Mutating a nanobody on a helical face of MazG

The surface this nanobody covered was almost entirely helical, with acidic side chains scattered around a patch of aliphatic and aromatic ones. It belongs to the MazG nucleotide pyrophosphohydrolase of Cellulosilyticum. All structures and outcomes here were computational predictions, and none was tested in an assay.

Target sequence: MGLVELYQSYSEINRDYMTFIEETVSIDFKNNQPEEILQLLTQAKKGFEELIAASNEIELREADETNFKDLKYLLVDALFLAIDLLDFYKAGEEGRFKMRVLNHLNKKRRAEMFNEANQMGCPIKQM

Starting nanobody: EVQLVESGGGLVQPGGSLRLSCAASGRTFSLYIMGWFRQAPGKGRELVASISRIGTDTYYPDSVEGRFTISRDNAKRMVYLQMNSLRAEDTAVYYCAASTSDDFDDGYSYWGQGTQVTVSS

The two are predicted to dock like this:
Amino acid sequence: MGLVELYQSYSEINRDYMTFIEETVSIDFKNNQPEEILQLLTQAKKGFEELIAASNEIELREADETNFKDLKYLLVDALFLAIDLLDFYKAGEEGRFKMRVLNHLNKKRRAEMFNEANQMGCPIKQM
Amino acid sequence: EVQLVESGGGLVQPGGSLRLSCAASGRTFSLYIMGWFRQAPGKGRELVASISRIGTDTYYPDSVEGRFTISRDNAKRMVYLQMNSLRAEDTAVYYCAASTSDDFDDGYSYWGQGTQVTVSS
């Protein structure tokens, strides 16, 4: 598995994970059984652990080191989110769960704005 | 919640090949280990293939290893089973399933309705 394939796998797992979490928070846990929330968060944690394990076995070119470091940050960040959400939910701390999700979404929104600027390939203002 | 629908079953001669497909719906497909099971008349369900979330690891029992290949496409939400060198004893209903555990051979909680494979001369 190469770096591009690893990033694609991250994107697919993270999409399913975040979609569930965003929906769960938006409806204030009303449509989910506690076992379903715990099960999905556990599966997401295992998925990010699979991705981290795969990342340790890729052959890395020197030119890819920055992109690889960024991807490792995303993997670890997603894993810690799953761990935190599991802990808060098991402790009955739904308020902290919601805040943790909202803080993560704000960080994700800022990262997406940065990536869009880079993808345009235009200097925003050169002078 | 994952909903699973199998297709591609049919009648095939011994030594033939068949490719099964499993279409998943629901928002959490990529988070699960996926497997194919089969059930012959009067027998229990048995695992014939399973695949990790990112597709890097697979498991096959001895009875089908080297003949069957599982694959997945998370972008399309599909699981496939390529069956080669089919034998009469492969005749069964084949089920796609998603595991809610971290084991390749246990903890399957979501099931399709199955597709019939018949190997007969």

Numbering runs sequentially along each chain, not by an antibody scheme. Every mutation was in the nanobody, and each mutant was built from and compared with the best design so far, the incumbent.

Arg27Lys/Leu31Phe, both in CDR1, was computed to be favorable and became the incumbent. Arg27 had rested on target Thr19, whereas lysine formed a salt bridge with target Glu23. Phe31 kept leucine's contacts with the target's Ile13, Asp16, Leu40 and Ala44 and added Tyr17, Phe20 and Gln43. The ring plausibly filled this largely hydrophobic patch better, though either mutation could have contributed.

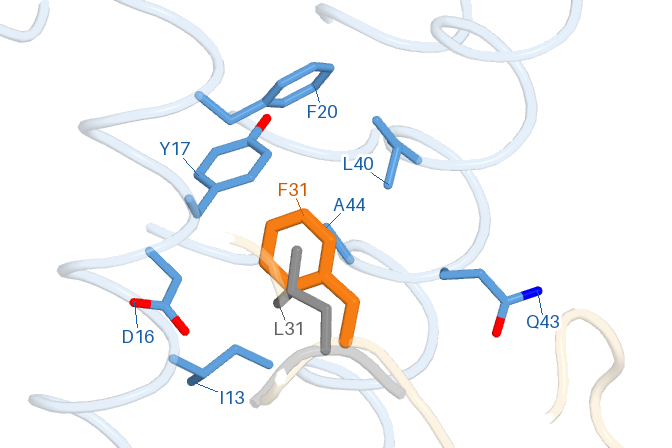
Leu31Phe among Ile13, Tyr17, Phe20, Leu40 and Ala44, with the old side chain gray, the new one orange and target residues blue. Dashes in these pictures mark polar contacts in a single prediction; the discussion ignores those that don't recur across predictions.

The calculation strongly disfavored Ile54Asn, in CDR2. Isoleucine had packed against the target's Ser9, Glu50 and Leu51, with a backbone hydrogen bond to Glu50. The mutant could not be placed reliably, suggesting that a polar amide was a poor substitute for that hydrocarbon.

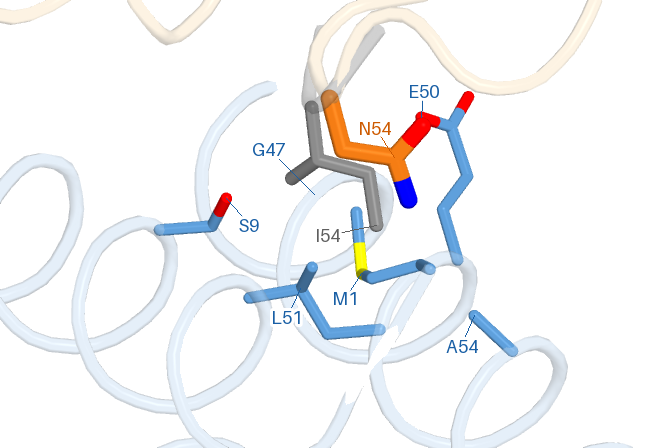
Ile54Asn with target Ser9, Glu50 and Leu51.

Phe31Tyr was far inferior by the score. The phenylalanine had nestled among the target's Ile13, Tyr17, Phe20, Leu40 and Ala44, and tyrosine gave no dependable complex. The patch probably lacked room, or a hydrogen-bonding partner, for the added hydroxyl.

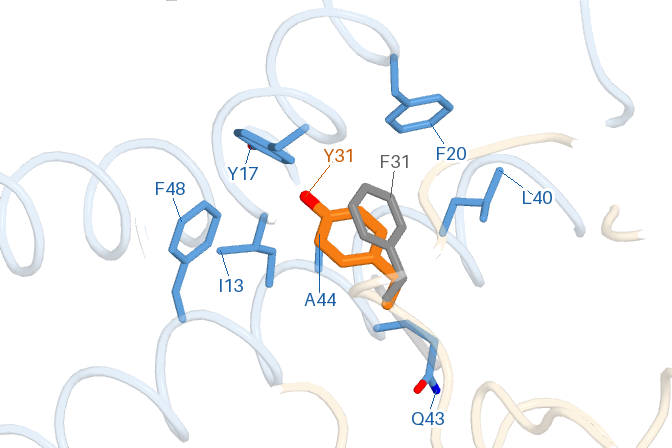
Phe31Tyr laid onto the earlier design's pose, with target Tyr17, Phe20, Leu40 and Ala44.

Lys27Leu/Thr100Ile, spanning CDR1 and CDR3, was computed to be highly unfavorable and left the pose uncertain. Leucine could not replace the salt bridge to target Glu23. Thr100 had lain against target Gln39, its backbone hydrogen-bonded to Gln43, polar surroundings that may not suit isoleucine. The two effects could not be separated.

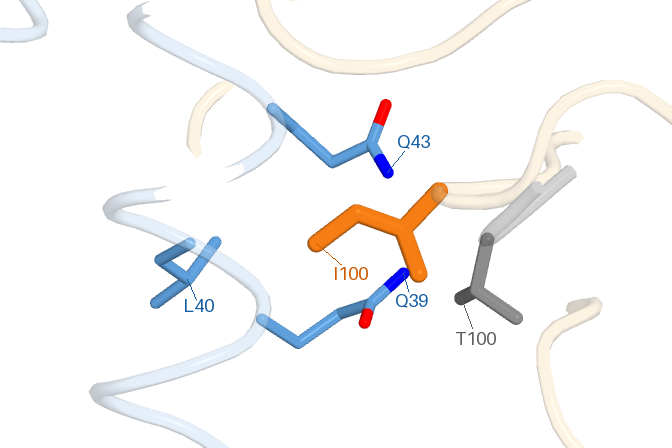
Thr100Ile with target Gln39, Leu40 and Gln43.

Ser52Lys/Ser101Thr, in CDR2 and CDR3, was favored by the calculation and carried forward. Ser52 had only grazed target Glu50, while lysine packed against it, bringing a positive charge near the acid without a salt bridge. Position 101 merely brushed target Gln43 before and after. Lys52 was therefore the likelier contributor, though it was not introduced alone.

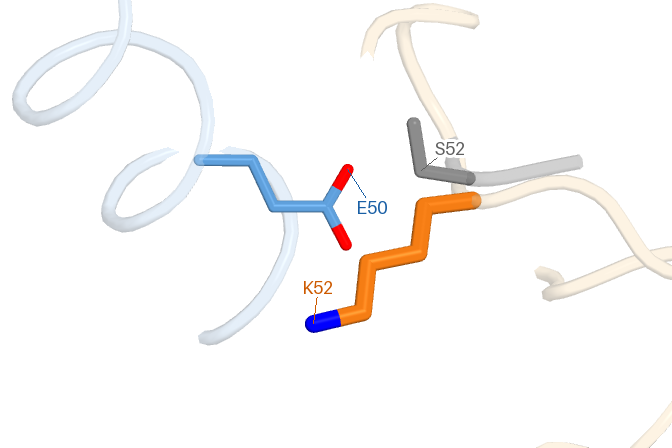
Ser52Lys beside target Glu50.

By the score, Phe31Leu/Arg53Trp was greatly inferior. Leucine lost the target's Phe20, Leu40 and Gln43. In CDR2, tryptophan still lay along target Lys46, Gly47 and Glu50 and hydrogen-bonded to Gln43, but gave up arginine's salt bridge and backbone hydrogen bond to Glu50. Thinner packing and the missing charge could both have mattered.

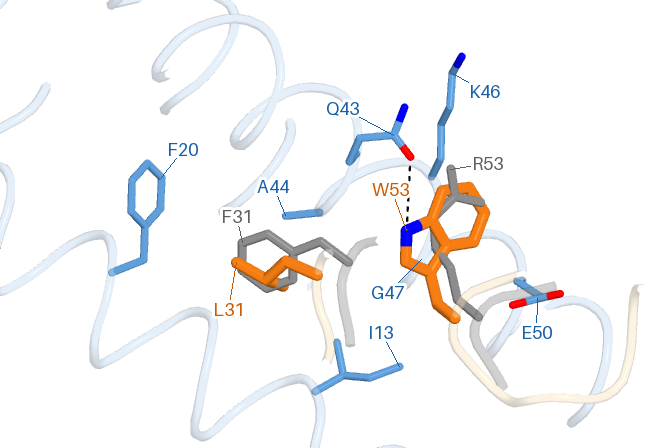
Phe31Leu/Arg53Trp with target Phe20, Gln43, Ala44, Lys46 and Glu50.

Arg53Ile/Thr101Lys was heavily disfavored by the calculation, and no trustworthy pose emerged. Isoleucine could supply neither arginine's side-chain hydrogen bonding to target Gln43 nor its salt bridge to Glu50. Thr101 had contributed little contact, although a lysine there might have been repelled by target Lys46.

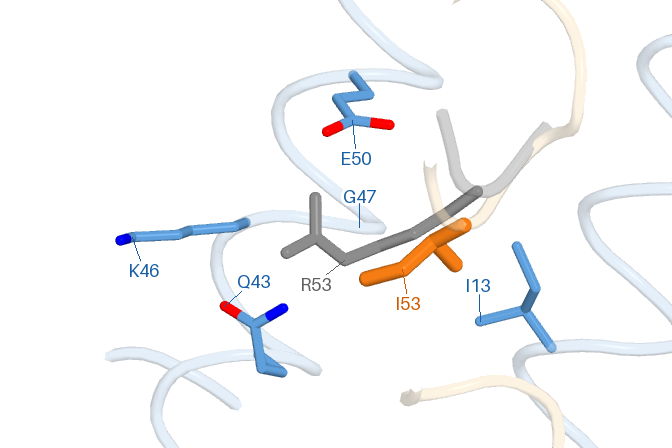
Arg53Ile with target Gln43, Lys46, Gly47 and Glu50.

The computed effect of Lys27His/Arg53Lys was very unfavorable. Histidine settled on target Thr19, giving up the Glu23 salt bridge. Lys53 preserved the bridge to target Glu50 and a hydrogen bond to Gln43, but lost that glutamine's backbone and the packing on Lys46 and Gly47. Arginine's broad guanidinium group may offer more than charge, though the loss at position 27 could also account for the result.

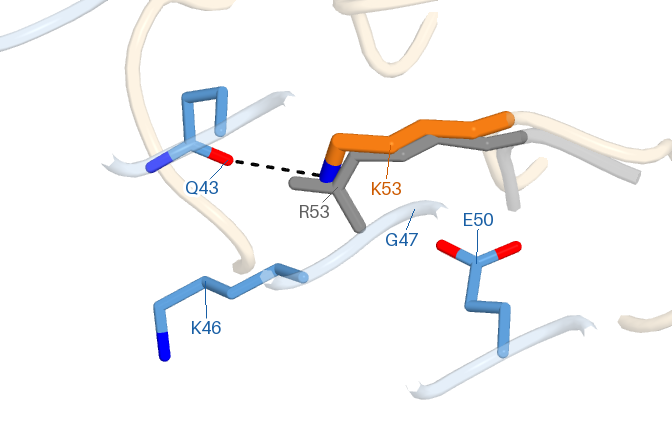
Arg53Lys with target Gln43, Lys46, Gly47 and Glu50.

Ile54Leu was inferior by the score. Leucine stayed on target Glu50 and Leu51 but traded Ser9 for Met1 and lost the backbone hydrogen bond to Glu50. The neighboring Arg53 also let go of the backbone of target Gln43. Since the two side chains are isomers, shape seemed to matter alongside hydrophobicity.

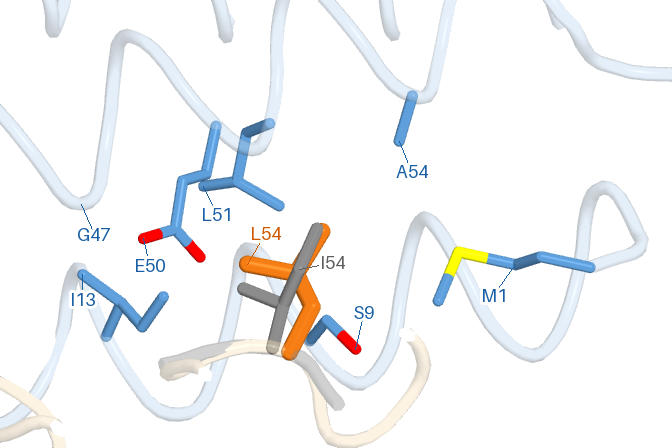
Ile54Leu with target Met1, Ser9, Glu50 and Leu51.

The calculation favored Ser30Thr, in CDR1, making it the new incumbent. Serine had touched target Ile13 and hydrogen-bonded to Asp16. Threonine kept both interactions, packed against Asp16 as well and added a backbone hydrogen bond to it. Its methyl group probably tightened the fit while the hydroxyl continued to serve the acid.

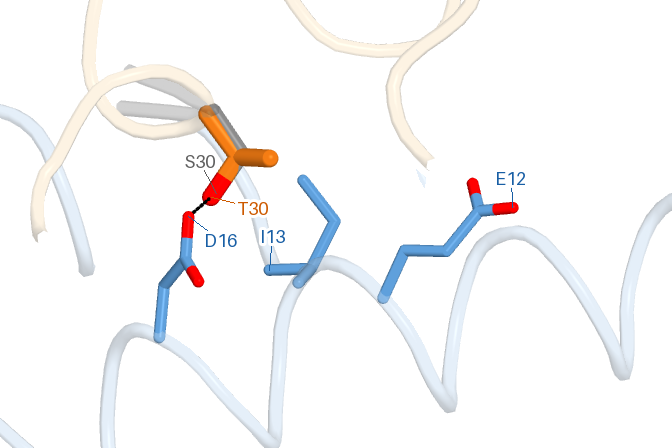
Ser30Thr with target Glu12, Ile13 and Asp16.

Lys52Arg was computed to be strongly unfavorable. Lysine had packed on target Glu50, and with arginine the nanobody had no convincing placement despite the unchanged charge. Crowding beside its own Arg53 was possible, but the contacts did not explain the result.

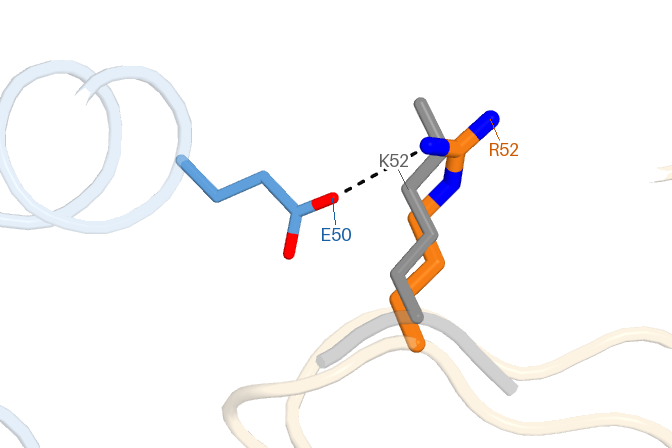
Lys52Arg beside target Glu50.

On its own, Phe31Leu was disfavored by the calculation. Leucine held the target's Tyr17, Leu40 and Ala44 but no longer reached Asp16 or Phe20. New hydrogen bonds, from the backbone of nanobody Phe29 to target Asp16 and from Tyr32 to target Gln39, apparently did not compensate. This isolated comparison supported the value of the aromatic ring.

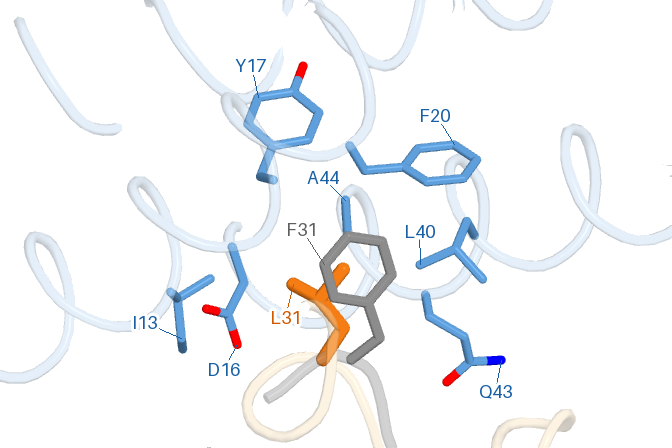
Phe31Leu with target Asp16, Tyr17, Phe20, Leu40 and Ala44.

Tyr32Leu, in CDR1, proved inferior by the score. Tyrosine had rested on target Leu40, whereas leucine leaned on Gln43. Nanobody Lys27 and Thr28 gained packing, but Ile54 lost target Ile13 and its backbone bond to Glu50. The smaller side chain may have let the nanobody shift at CDR2's expense.

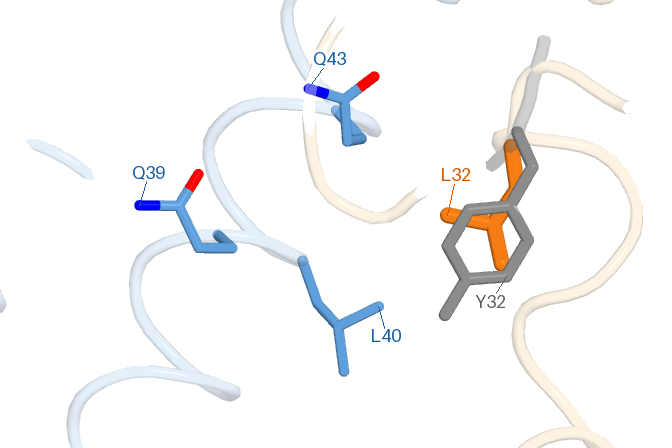
Tyr32Leu with target Gln39, Leu40 and Gln43.

For Thr28Glu/Arg53Tyr, the calculation was sharply unfavorable and yielded no credible pose. Thr28, in CDR1, had packed on target Leu40, an unpromising neighbor for a carboxylate. Tyrosine, meanwhile, could not reproduce arginine's salt bridge to target Glu50. Either mutation might have been enough.

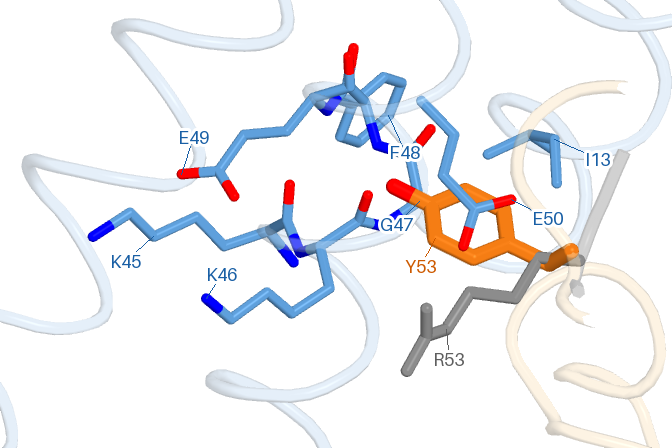
Arg53Tyr laid onto the earlier design's pose, with target Lys46, Gly47 and Glu50.

Lys27Arg/Ile54Val was disfavored by the calculation. Arginine only skimmed the target's Asp16, Thr19 and Glu23, without lysine's salt bridge. Valine retained target Leu51 and the backbone bond to Glu50 and picked up Met1, but fell short of Ser9 and Ile13. Both conservative changes gave up contacts, so neither could be singled out.

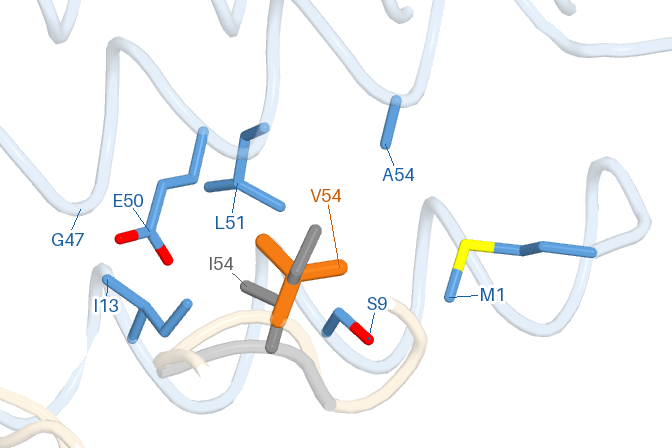
Ile54Val with target Met1, Ser9, Ile13, Glu50 and Leu51.

Thr30Ser/Phe31Leu was inferior by a wide margin in the score. Serine kept the hydrogen bonds to target Asp16 and added one to the Glu12 backbone, but stopped packing on Asp16. Leucine was left with target Tyr17 and Ala44. The decline exceeded that of Phe31Leu alone, suggesting that threonine's methyl helped seat this stretch of CDR1.

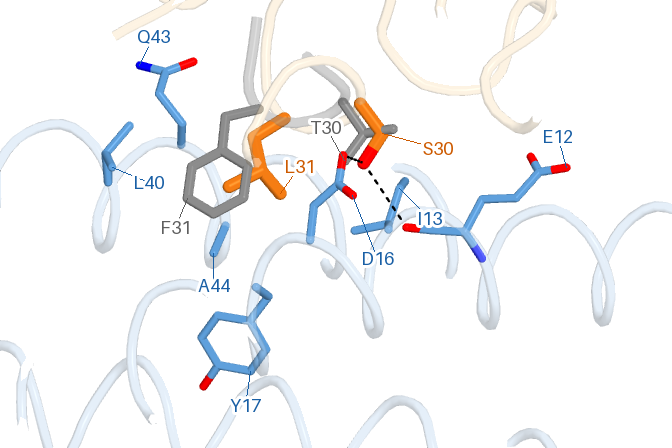
Thr30Ser/Phe31Leu with target Glu12, Asp16, Tyr17, Leu40 and Ala44.

In CDR3, Thr101Leu/Asp102Gly was computed to be unfavorable. Leu101, like the threonine before it, made only glancing contact with the target. Glycine gained a backbone hydrogen bond to target Gln43 and removed an acid from near Glu50, but sacrificed aspartate's packing and salt bridge with Lys46. That pairing may have been worth more than the repulsion it cost.

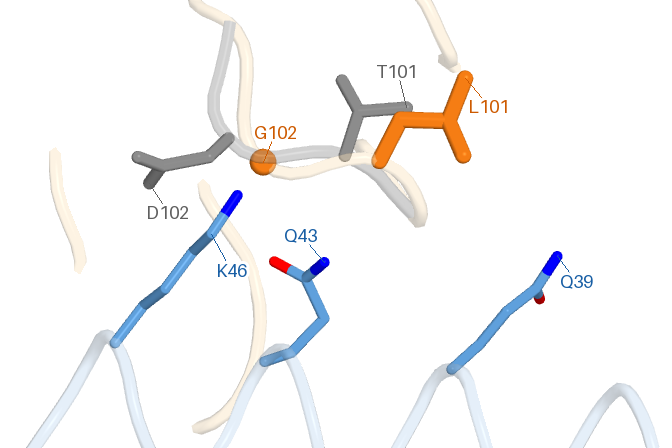
Thr101Leu/Asp102Gly with target Gln39, Gln43 and Lys46.

The calculation strongly disfavored Lys27Asn/Arg53Pro, which had no reliable pose. The pair removed the positive charges that had met target Glu23 and Glu50. Proline also lacks a backbone NH and might have distorted CDR2.

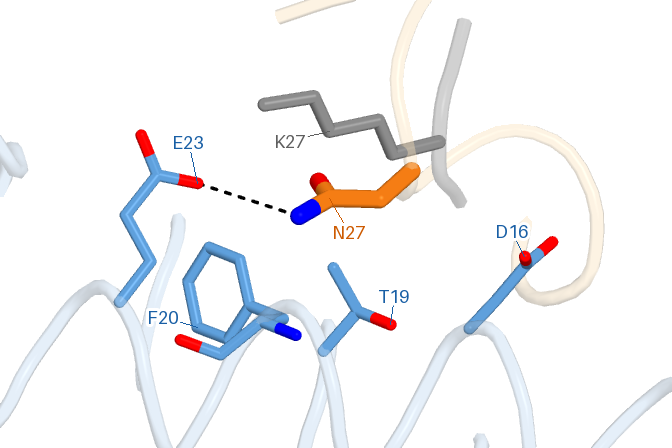
Lys27Asn with target Asp16, Thr19, Phe20 and Glu23.

The best design overall carried Arg27Lys/Ser30Thr/Leu31Phe/Ser52Lys/Ser101Thr. It was far superior to the starting nanobody by the score, and its interface was predicted with confidence.

Final nanobody: EVQLVESGGGLVQPGGSLRLSCAASGKTFTFYIMGWFRQAPGKGRELVASIKRIGTDTYYPDSVEGRFTISRDNAKRMVYLQMNSLRAEDTAVYYCAASTTDDFDDGYSYWGQGTQVTVSS

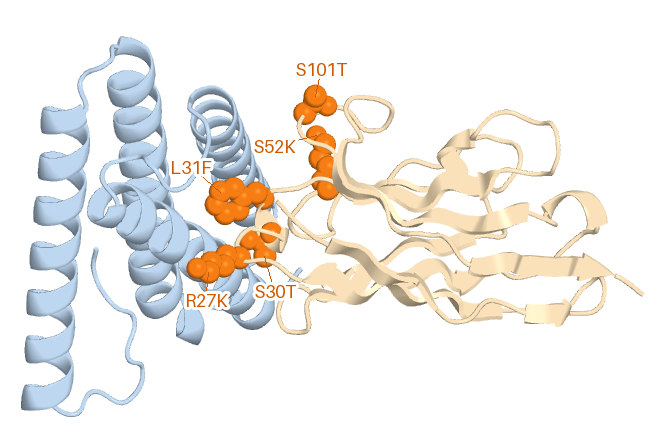
The whole final complex, with the target pale blue, the nanobody pale orange and side chains that differ from the start as orange spheres.

On this target, the predictions favored well-fitted hydrophobic side chains flanked by complementary charges. Single mutations gave the clearest evidence: phenylalanine at nanobody position 31 for the patch around target Tyr17, Phe20, Leu40 and Ala44, threonine at 30 for Asp16, tyrosine at 32 over Leu40, and isoleucine at 54 between Ser9, Ile13 and Leu51. Lysine was preferred to arginine at 52, beside target Glu50.

Paired mutations supported, less directly, Lys27 for target Glu23, Arg53 for target Gln43 and Glu50, and Asp102 for target Lys46. The predictions argued against adding a hydroxyl at 31 or an amide at 54, shrinking the side chains at 30 to 32, and breaking those salt bridges. Even close substitutes, such as leucine for Ile54 or arginine for Lys52, were computed to be unfavorable, so a binder for this surface would be expected to need matching shape as well as matching chemistry.